# Editing a minibinder against a bacterial VOC domain-containing protein

Target, a bacterial VOC domain-containing protein: MGYSIEVLTLPVGDVDRAIRFYTEQAGFVLDVDYHPNAGFRVVQLTPPGSSSSIQFGIGLTDAAPGSVRATYLVVNDIETAHRELTGRGVPVSPIRHKAETGDWQGDHAPGIDPERRDYASFADFTDPDGNTWLLQERGYTRGSGSQG

Starting minibinder, 65 residues: LKERFAGIFVVPRDGKARVIMIARAGNEFATQQLGAPTDDKEKIEENIEEAEERIEEFFEEVERQ

Predicted starting complex, target first:
């Protein structure tokens, strides 16, 4: 029997600021913003192409705002993702890559992995409340994705 | 239970639609995806009807606690 993560809750302190960041800067699609009263709000956002979503709001979690670390966003073209995020004002770290395959704790070298190997290239960013994200590249194909 | 709120949302996703319900009663809440994303209009209507039933079941269940 298999599992799927469908929705992950992120704790935020300022819901409107988080909506602006994730939609306008991070490029997530707003699915729902349900705000029936001051004590309850559910905002669901989906990264483009993802079957999983995030949610945040009011009355959803007791976790401290900004306390989630190292959620991975896996992309098929980290150069394009980095360019789009930085172009929208997200302070994304420089792209780096593992110096050797399988070295999770070893030195990273600056720049994208020259061979574009799966899981070898990384960058980081943080949302306005302090929740952190890792970009990681998998499944890169050159050009429009029709080149294998 | 003092107040109850619920909404059903049809959310577009890559040419398909996902039906989502959100409900709150007292200090309890539920958020659920109803079915897989689909472009079948009849299935979307079935998912909405299921969402309505689950909202009623949620309200009844919370009332019994």
């Amino acid at each position: 029997m298999g599992y799927s993560i469908e929705v992950l809750t992120l704790p935020v302190g300022d819901v409107d600021r988080a909506i602006r960041f994730y939609t306008e800067q991070a490029g997530f699609v707003l699915d729902v913003d349900y705000h029936p009263n001051a004590g309850f709000r559910v905002v669901q956002l989906t990264p483009p192409g993802s079957s999983s979503s995030i949610q945040f709001g009011i009355g959803l979690t007791d976790a401290a705002p900004g306390s989630v670390r190292a959620t991975y966003l896996v992309v098929n073209d980290i150069e394009t993702a980095h360019r789009e995020l930085t172009g929208r004002g997200v302070p994304v770290s420089p792209i780096r890559h593992k110096a050797e395959t399988g070295d999770w704790q070893g030195d990273h070298a600056p720049g994208i992995d020259p061979e574009r190997r799966d899981y070898a290239s990384f960058a980081d960013f943080t949302d306005p409340d302090g929740n952190t994200w890792l970009l990681q590249e998998r499944g890169y194909t050159r050009g429009s994705g029709s080149q294998g | 239970l003092k107040e109850r709120f619920a909404g059903i949302f049809v959310v577009p996703r890559d040419g398909k639609a996902r039906v989502i319900m959100i409900a709150r009663a007292g200090n309890e809440f539920a958020t659920q995806q109803l079915g897989a994303p689909t472009d079948d209009k009849e299935k979307i209507e079935e998912n909405i009807e299921e969402a309505e039933e689950r909202i009623e079941e949620f309200f009844e269940e919370v009332e019994r606690q």

The site on the target combined strands with neighbouring loops. Target residues V32, Y34, F40, V42 and L60 offered nonpolar surface, while E6, D31, Q44 and T46 offered charged and polar groups. The binder faced them with three strands. All structures and binding outcomes below were computed, not measured.

## Step 1: R24L

R24, on the binder's second strand, lay against target F40 and hydrogen-bonded to the backbone of target G39. The binder carrying R24L was predicted to outperform the starting design and became the working design.

Leucine kept the contact with target F40 but gave up the hydrogen bond, and binder T31 lost contact with target V42. A nonpolar neighbour for the aromatic ring may have been worth more than either.

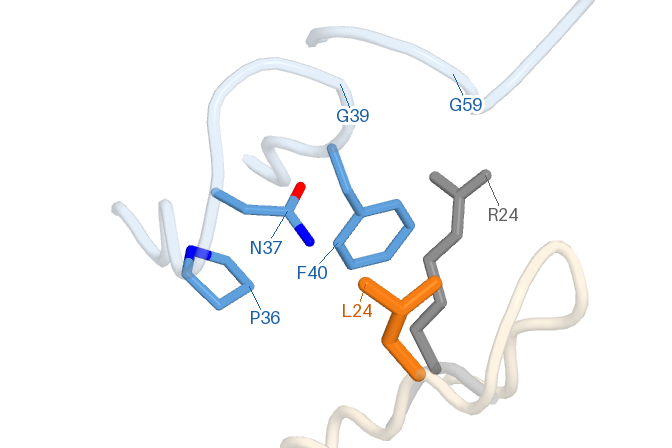
R24L near target G39 and F40, with the old side chain gray, the new one orange and target residues blue. Here and below, any dashes link polar atoms that lie close in one sampled model; the description keeps to bonds found in a majority of the models.

## Step 2: V11I+I20M+F29Y

On the binder's first strand, V11 touched target D31. On the second, I20 grazed target V32 and Q44, and on the third, F29 rested on target F40 and L60. The V11I+I20M+F29Y variant's predicted affinity rose above that of the working design, and all three edits were kept.

I11 added target V32, M20 settled against both residues its predecessor had grazed, and Y29 kept its packing while hydrogen-bonding to the backbone of target L60. Fuller packing and the new hydroxyl could both have helped, but their effects were not separated.

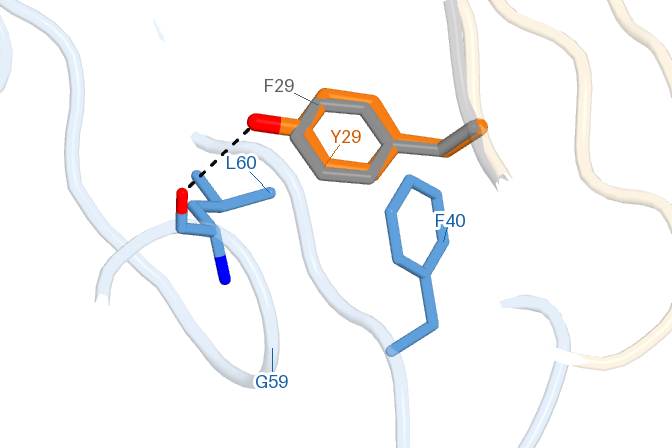
F29Y beside target F40, G59 and L60.

## Step 3: F9T+L24N

Binder F9, on the first strand, lay against target V32 and Y34, and L24 against target F40. In terms of predicted binding, F9T+L24N was a large setback and was dropped.

The variant could not be placed reliably on the target. Both edits put small polar groups opposite nonpolar surface, so either could have been responsible.

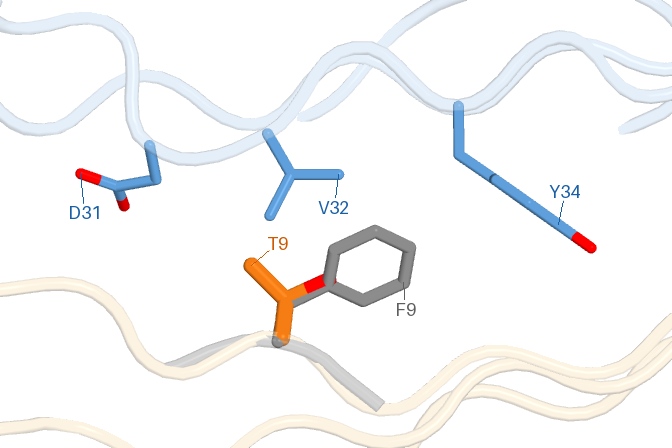
F9T laid onto the earlier design's pose, with target D31, V32 and Y34.

## Step 4: L24I

Binder L24 leaned on target F40. Incorporating L24I was predicted to reduce affinity, so leucine stayed.

Isoleucine still touched the same ring, leaving the loss unexplained by contacts. Its branch nearer the backbone may have fitted less well.

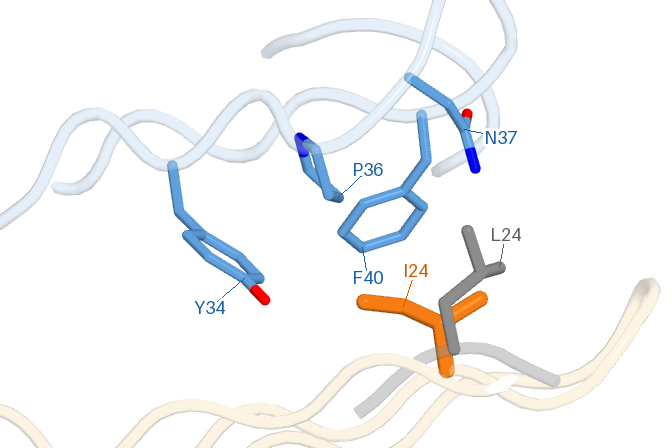
L24I among target Y34, P36, N37 and F40.

## Step 5: G7L+I11K+Q33Y

Binder G7, on the first strand, skimmed target Y34, and I11 touched target D31 and V32. Q33, on the third strand, met target E6 and hydrogen-bonded to target Q44. G7L+I11K+Q33Y was modelled as a far worse binder and was set aside.

No dependable arrangement emerged. Added bulk at position 7 or a charge beside target V32 could have interfered, but no edit was isolated.

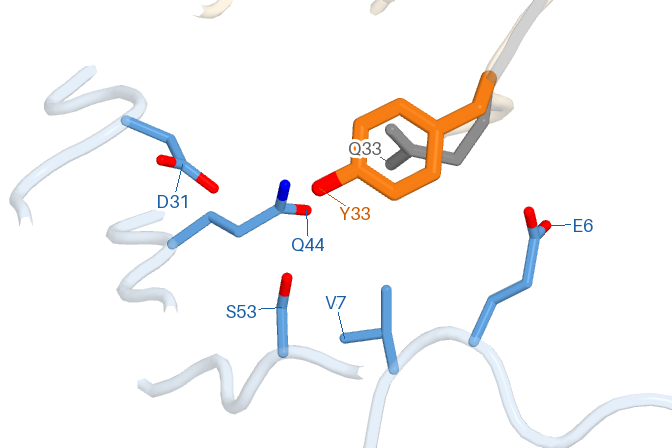
Q33Y laid onto the earlier design's pose, near target E6, V7 and Q44.

## Step 6: F9Y+Y29H

Binder F9 contacted target V32 and Y34, while Y29 lay on target F40 and L60 and bonded to the latter's backbone. Within the binder, F9Y+Y29H sharply decreased predicted affinity and was not kept.

The binding geometry was uncertain. One edit added a hydroxyl and the other brought a smaller, more polar ring, each plausibly unwelcome on nonpolar surface.

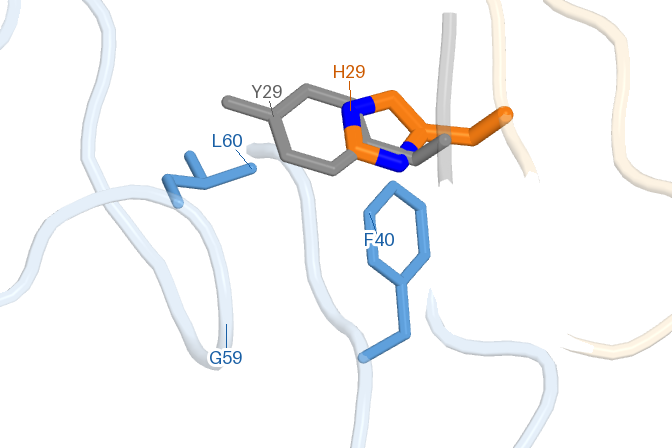
Y29H beside target F40, G59 and L60.

## Step 7: I11R+Y29I

Binder I11 sat against target D31 and V32, and Y29 engaged target F40 and L60. The binder carrying I11R+Y29I was predicted to fall far short of the working design, which stood.

New contacts could not be trusted. Arginine might have paired with target D31, but no net benefit appeared, and isoleucine lacked both the ring and the hydroxyl that tyrosine had used.

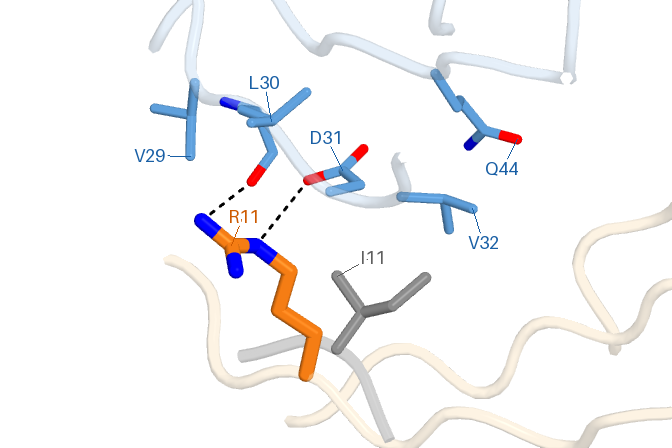
I11R near target L30, D31, V32 and Q44.

## Step 8: R18Q

R18, on the binder's second strand, formed a salt bridge with target E6. The R18Q variant's predicted affinity stayed about level with the working design, and arginine was retained.

Glutamine made no lasting target contact. The bridge therefore seemed to contribute little, as often happens when water competes for charged groups.

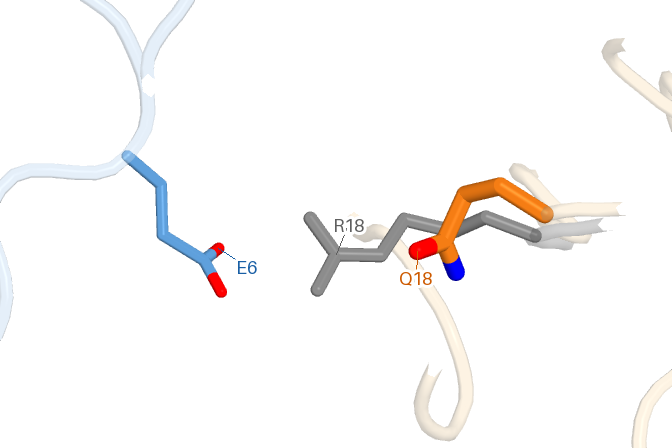
R18Q opposite target E6.

## Step 9: G7W+Q33Y

Binder G7 only brushed target Y34, while Q33 touched target E6 and bonded to target Q44. In terms of predicted binding, G7W+Q33Y was neither a gain nor a loss, and it was not adopted.

W7 lay against target Y34. Y33 preserved glutamine's contacts and added target V7. The extra contacts may have been worth little, or the edits may have offset each other.

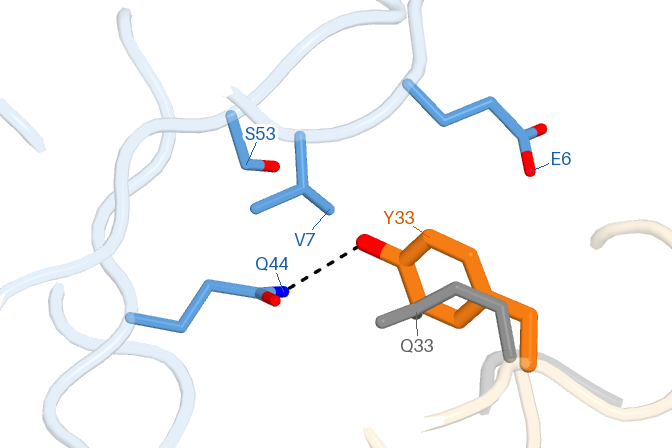
Q33Y among target E6, V7, Q44 and S53.

## Step 10: A6I+R18K

Binder A6, on the first strand, made a backbone hydrogen bond to target Y34, and R18 paired with target E6. Incorporating A6I+R18K greatly reduced computed affinity, and both edits were discarded.

I6 kept the backbone bond. K18 instead formed a salt bridge with target D31 and a hydrogen bond with target T46, while binder Q33 lost its bond to target Q44. Given step 8, losing the original bridge was an unlikely sole cause. The rearranged polar contacts or the bulk at position 6 may have mattered more.

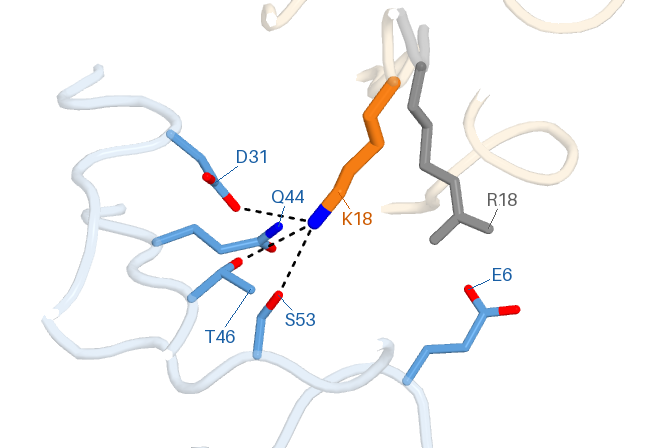
R18K with target E6, D31, Q44 and T46.

## Step 11: F9L+I22L+Y29E

I22, on the binder's second strand, nestled among target Y34, F40 and V42. Binder F9 covered target V32 and Y34, and Y29 covered target F40 and L60. F9L+I22L+Y29E was predicted to be a much poorer binder and was dropped.

Its placement was unresolved. Removing two aromatic rings and adding a charge probably undermined the nonpolar interface, though each edit's share was unknown.

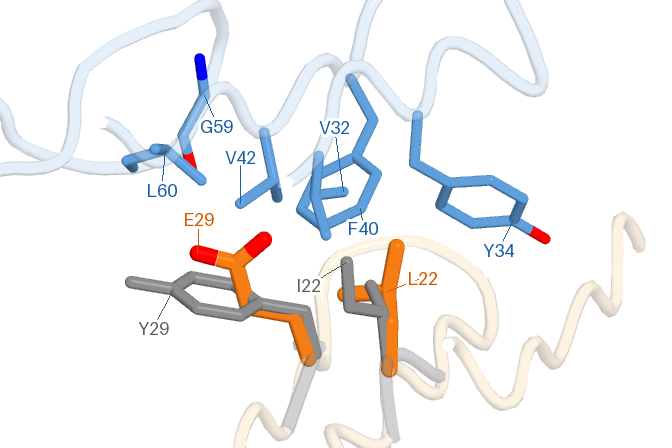
I22L and Y29E laid onto the earlier design's pose, with target Y34, F40, V42 and L60.

## Step 12: M20R

Binder M20 rested against target V32 and Q44. Within the binder, M20R left predicted affinity essentially unaltered, and methionine stayed.

R20 hydrogen-bonded to target Q44 and Q55, and binder R13 gained a bond to the backbone of target S51. Polar contacts apparently compensated for the lost packing.

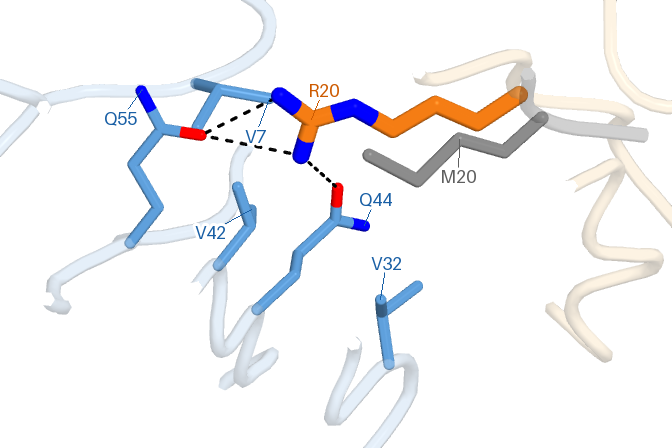
M20R near target V32, Q44 and Q55.

## Step 13: G7Y

Binder G7 made only glancing contact with target Y34. The binder carrying G7Y was predicted to underperform the working design, so glycine remained.

Y7 did pack against target Y34, so contacts did not explain the decline. Nor did size alone, since the larger tryptophan had been tolerated alongside Q33Y.

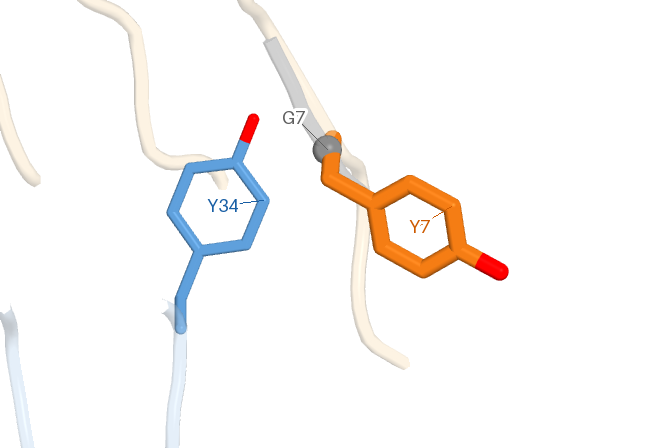
G7Y beside target Y34.

## Step 14: F9Y

The ring of binder F9 sat on target V32 and Y34. The F9Y variant's predicted affinity sank far below that of the working design, and phenylalanine was retained.

No reliable complex was obtained. The only addition was a hydroxyl, suggesting a snug site with no room or partner for it. This edit could by itself have accounted for step 6.

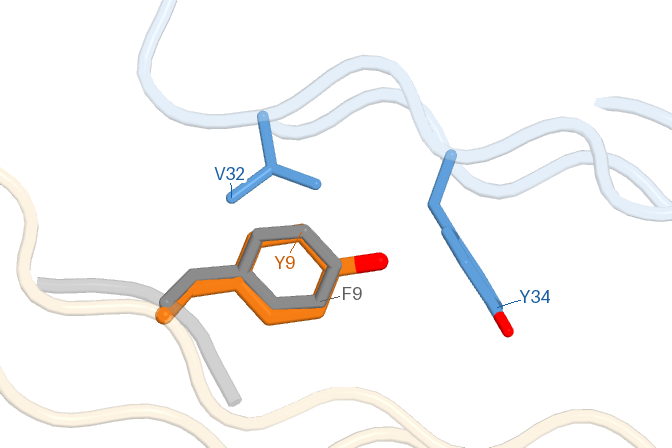
F9Y laid onto the earlier design's pose, with target V32 and Y34.

## Step 15: F5R+Q33H

F5, on the binder's first strand, touched target P36, while Q33 met target E6 and bonded to target Q44. In terms of predicted binding, F5R+Q33H was an improvement and became the working design.

Both new residues preserved those contacts. R5 added a hydrogen bond to the backbone of target P36, and H33 added one to target E6. Either could have supplied the gain.

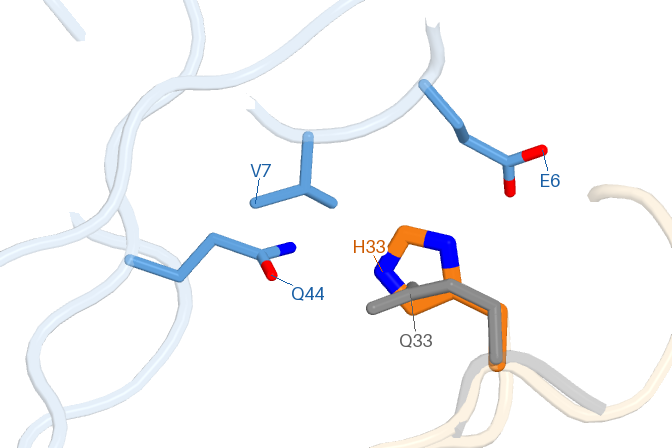
Q33H with target E6, V7 and Q44.

## Step 16: R13H+D14N

R13, on the binder's first strand, formed a salt bridge with target D31 and a hydrogen bond with target T46. D14, in the following loop, had no stable target contact. Incorporating R13H+D14N boosted predicted affinity, and both edits were carried forward.

H13 lay against target S51, while N14 touched target G49 and bonded to the backbones of target G49 and S50. Target V32 gained contact with binder M20 and I22 but lost it with I11, and binder H33 lost its bond to target E6. Engaging the target loop plausibly outweighed the losses, though neither edit was tested alone.

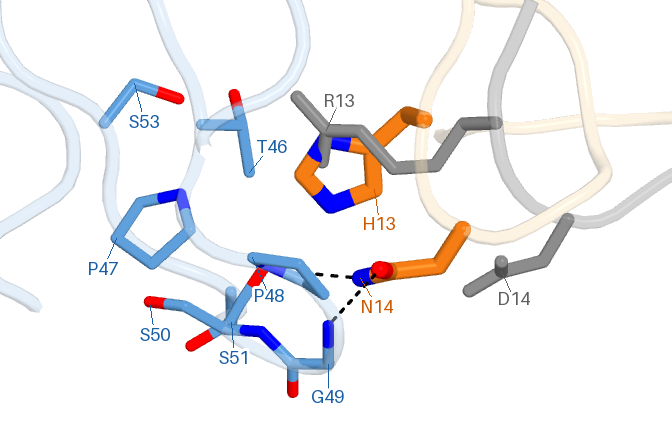
R13H and D14N near target T46, G49, S50 and S51.

## Step 17: G7V+H13S

Binder G7 grazed target Y34, and H13 rested on target S51. G7V+H13S was modelled as a far weaker binder and was not kept.

V7 met target Y34, but S13 had no steady partner. Binder A6 lost its backbone bond to target Y34, and N14 lost its hold on target G49. These losses seemed to outweigh the restored contacts of binder I11 with target V32 and binder H33 with target E6.

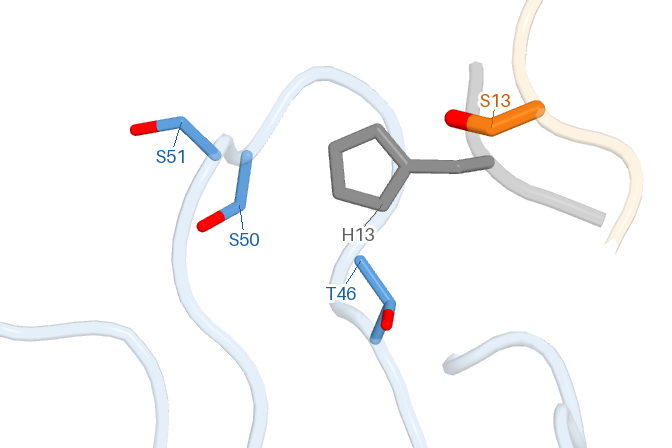
H13S near target T46, S50 and S51.

## Step 18: G7A+L24E

Binder G7 scarcely reached target Y34, and L24 lay on target F40. Within the binder, G7A+L24E greatly decreased predicted affinity, and the working design stood.

A7 touched target Y34, and E24 bonded to target N37 while remaining against target F40. Binder H33 regained its bond to target E6, and I22 lost target V32. A carboxylate beside the aromatic ring may have been costly, but alanine could also have contributed.

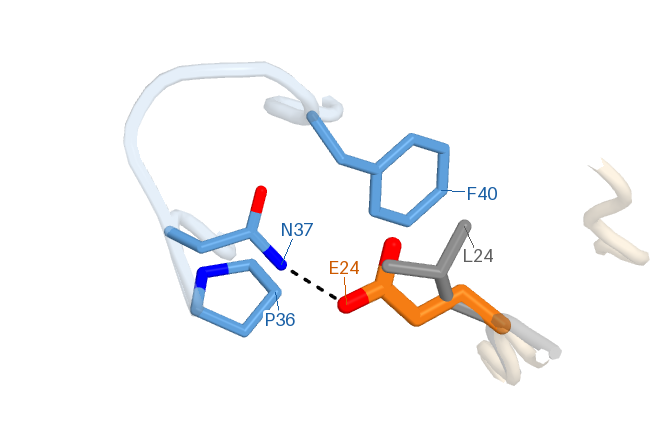
L24E beside target P36, N37 and F40.

## Step 19: I22W+L24I

Binder I22 contacted target V32, Y34, F40 and V42, and L24 shared target F40. The binder carrying I22W+L24I was predicted to trail the working design by a wide margin and was discarded.

Its position on the target was uncertain. L24I alone had caused a smaller decline in an earlier design, so tryptophan probably added to the damage by crowding an enclosed position.

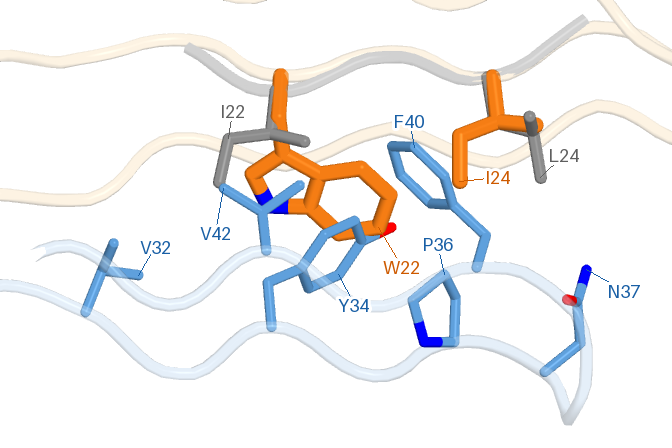
I22W and L24I laid onto the earlier design's pose, with target V32, Y34, F40 and V42.

## The final design and what the target wants

The best design overall came from step 16: LKERRAGIFVIPHNGKARVMMIALAGNEYATQHLGAPTDDKEKIEENIEEAEERIEEFFEEVERQ

It carried F5R+V11I+R13H+D14N+I20M+R24L+F29Y+Q33H and was predicted to bind far better than the start, with a confidently modelled interface.

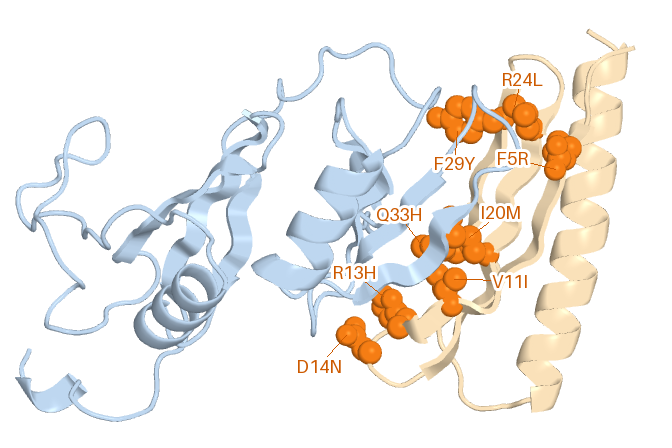
The whole final complex, with the target pale blue, the binder pale orange and side chains that differ from the start as orange spheres.

The predictions favored a closely fitted nonpolar core over target V32, Y34, F40, V42 and L60. On the binder, this meant phenylalanine at 9, isoleucine at 22, leucine at 24 and tyrosine at 29, supported by I11 and M20. Single edits backed the choices at 9 and 24, while evidence at 11, 22 and 29 came only from combinations.

Around that core, they favored hydrogen bonds: binder A6 to target Y34, binder H33 to target Q44, and binder Y29 and N14 to target loop backbones, with binder H13 against target S51 and binder R5 against target P36. Binder position 18 tolerated glutamine, and position 20 tolerated arginine.

They disfavored a hydroxyl on binder F9 and isoleucine at 24, along with combinations that put a charge at 11, 24 or 29 or tryptophan at 22. Glycine remained the safest choice at 7, where no variant with a side chain improved predicted binding, even when it added contact.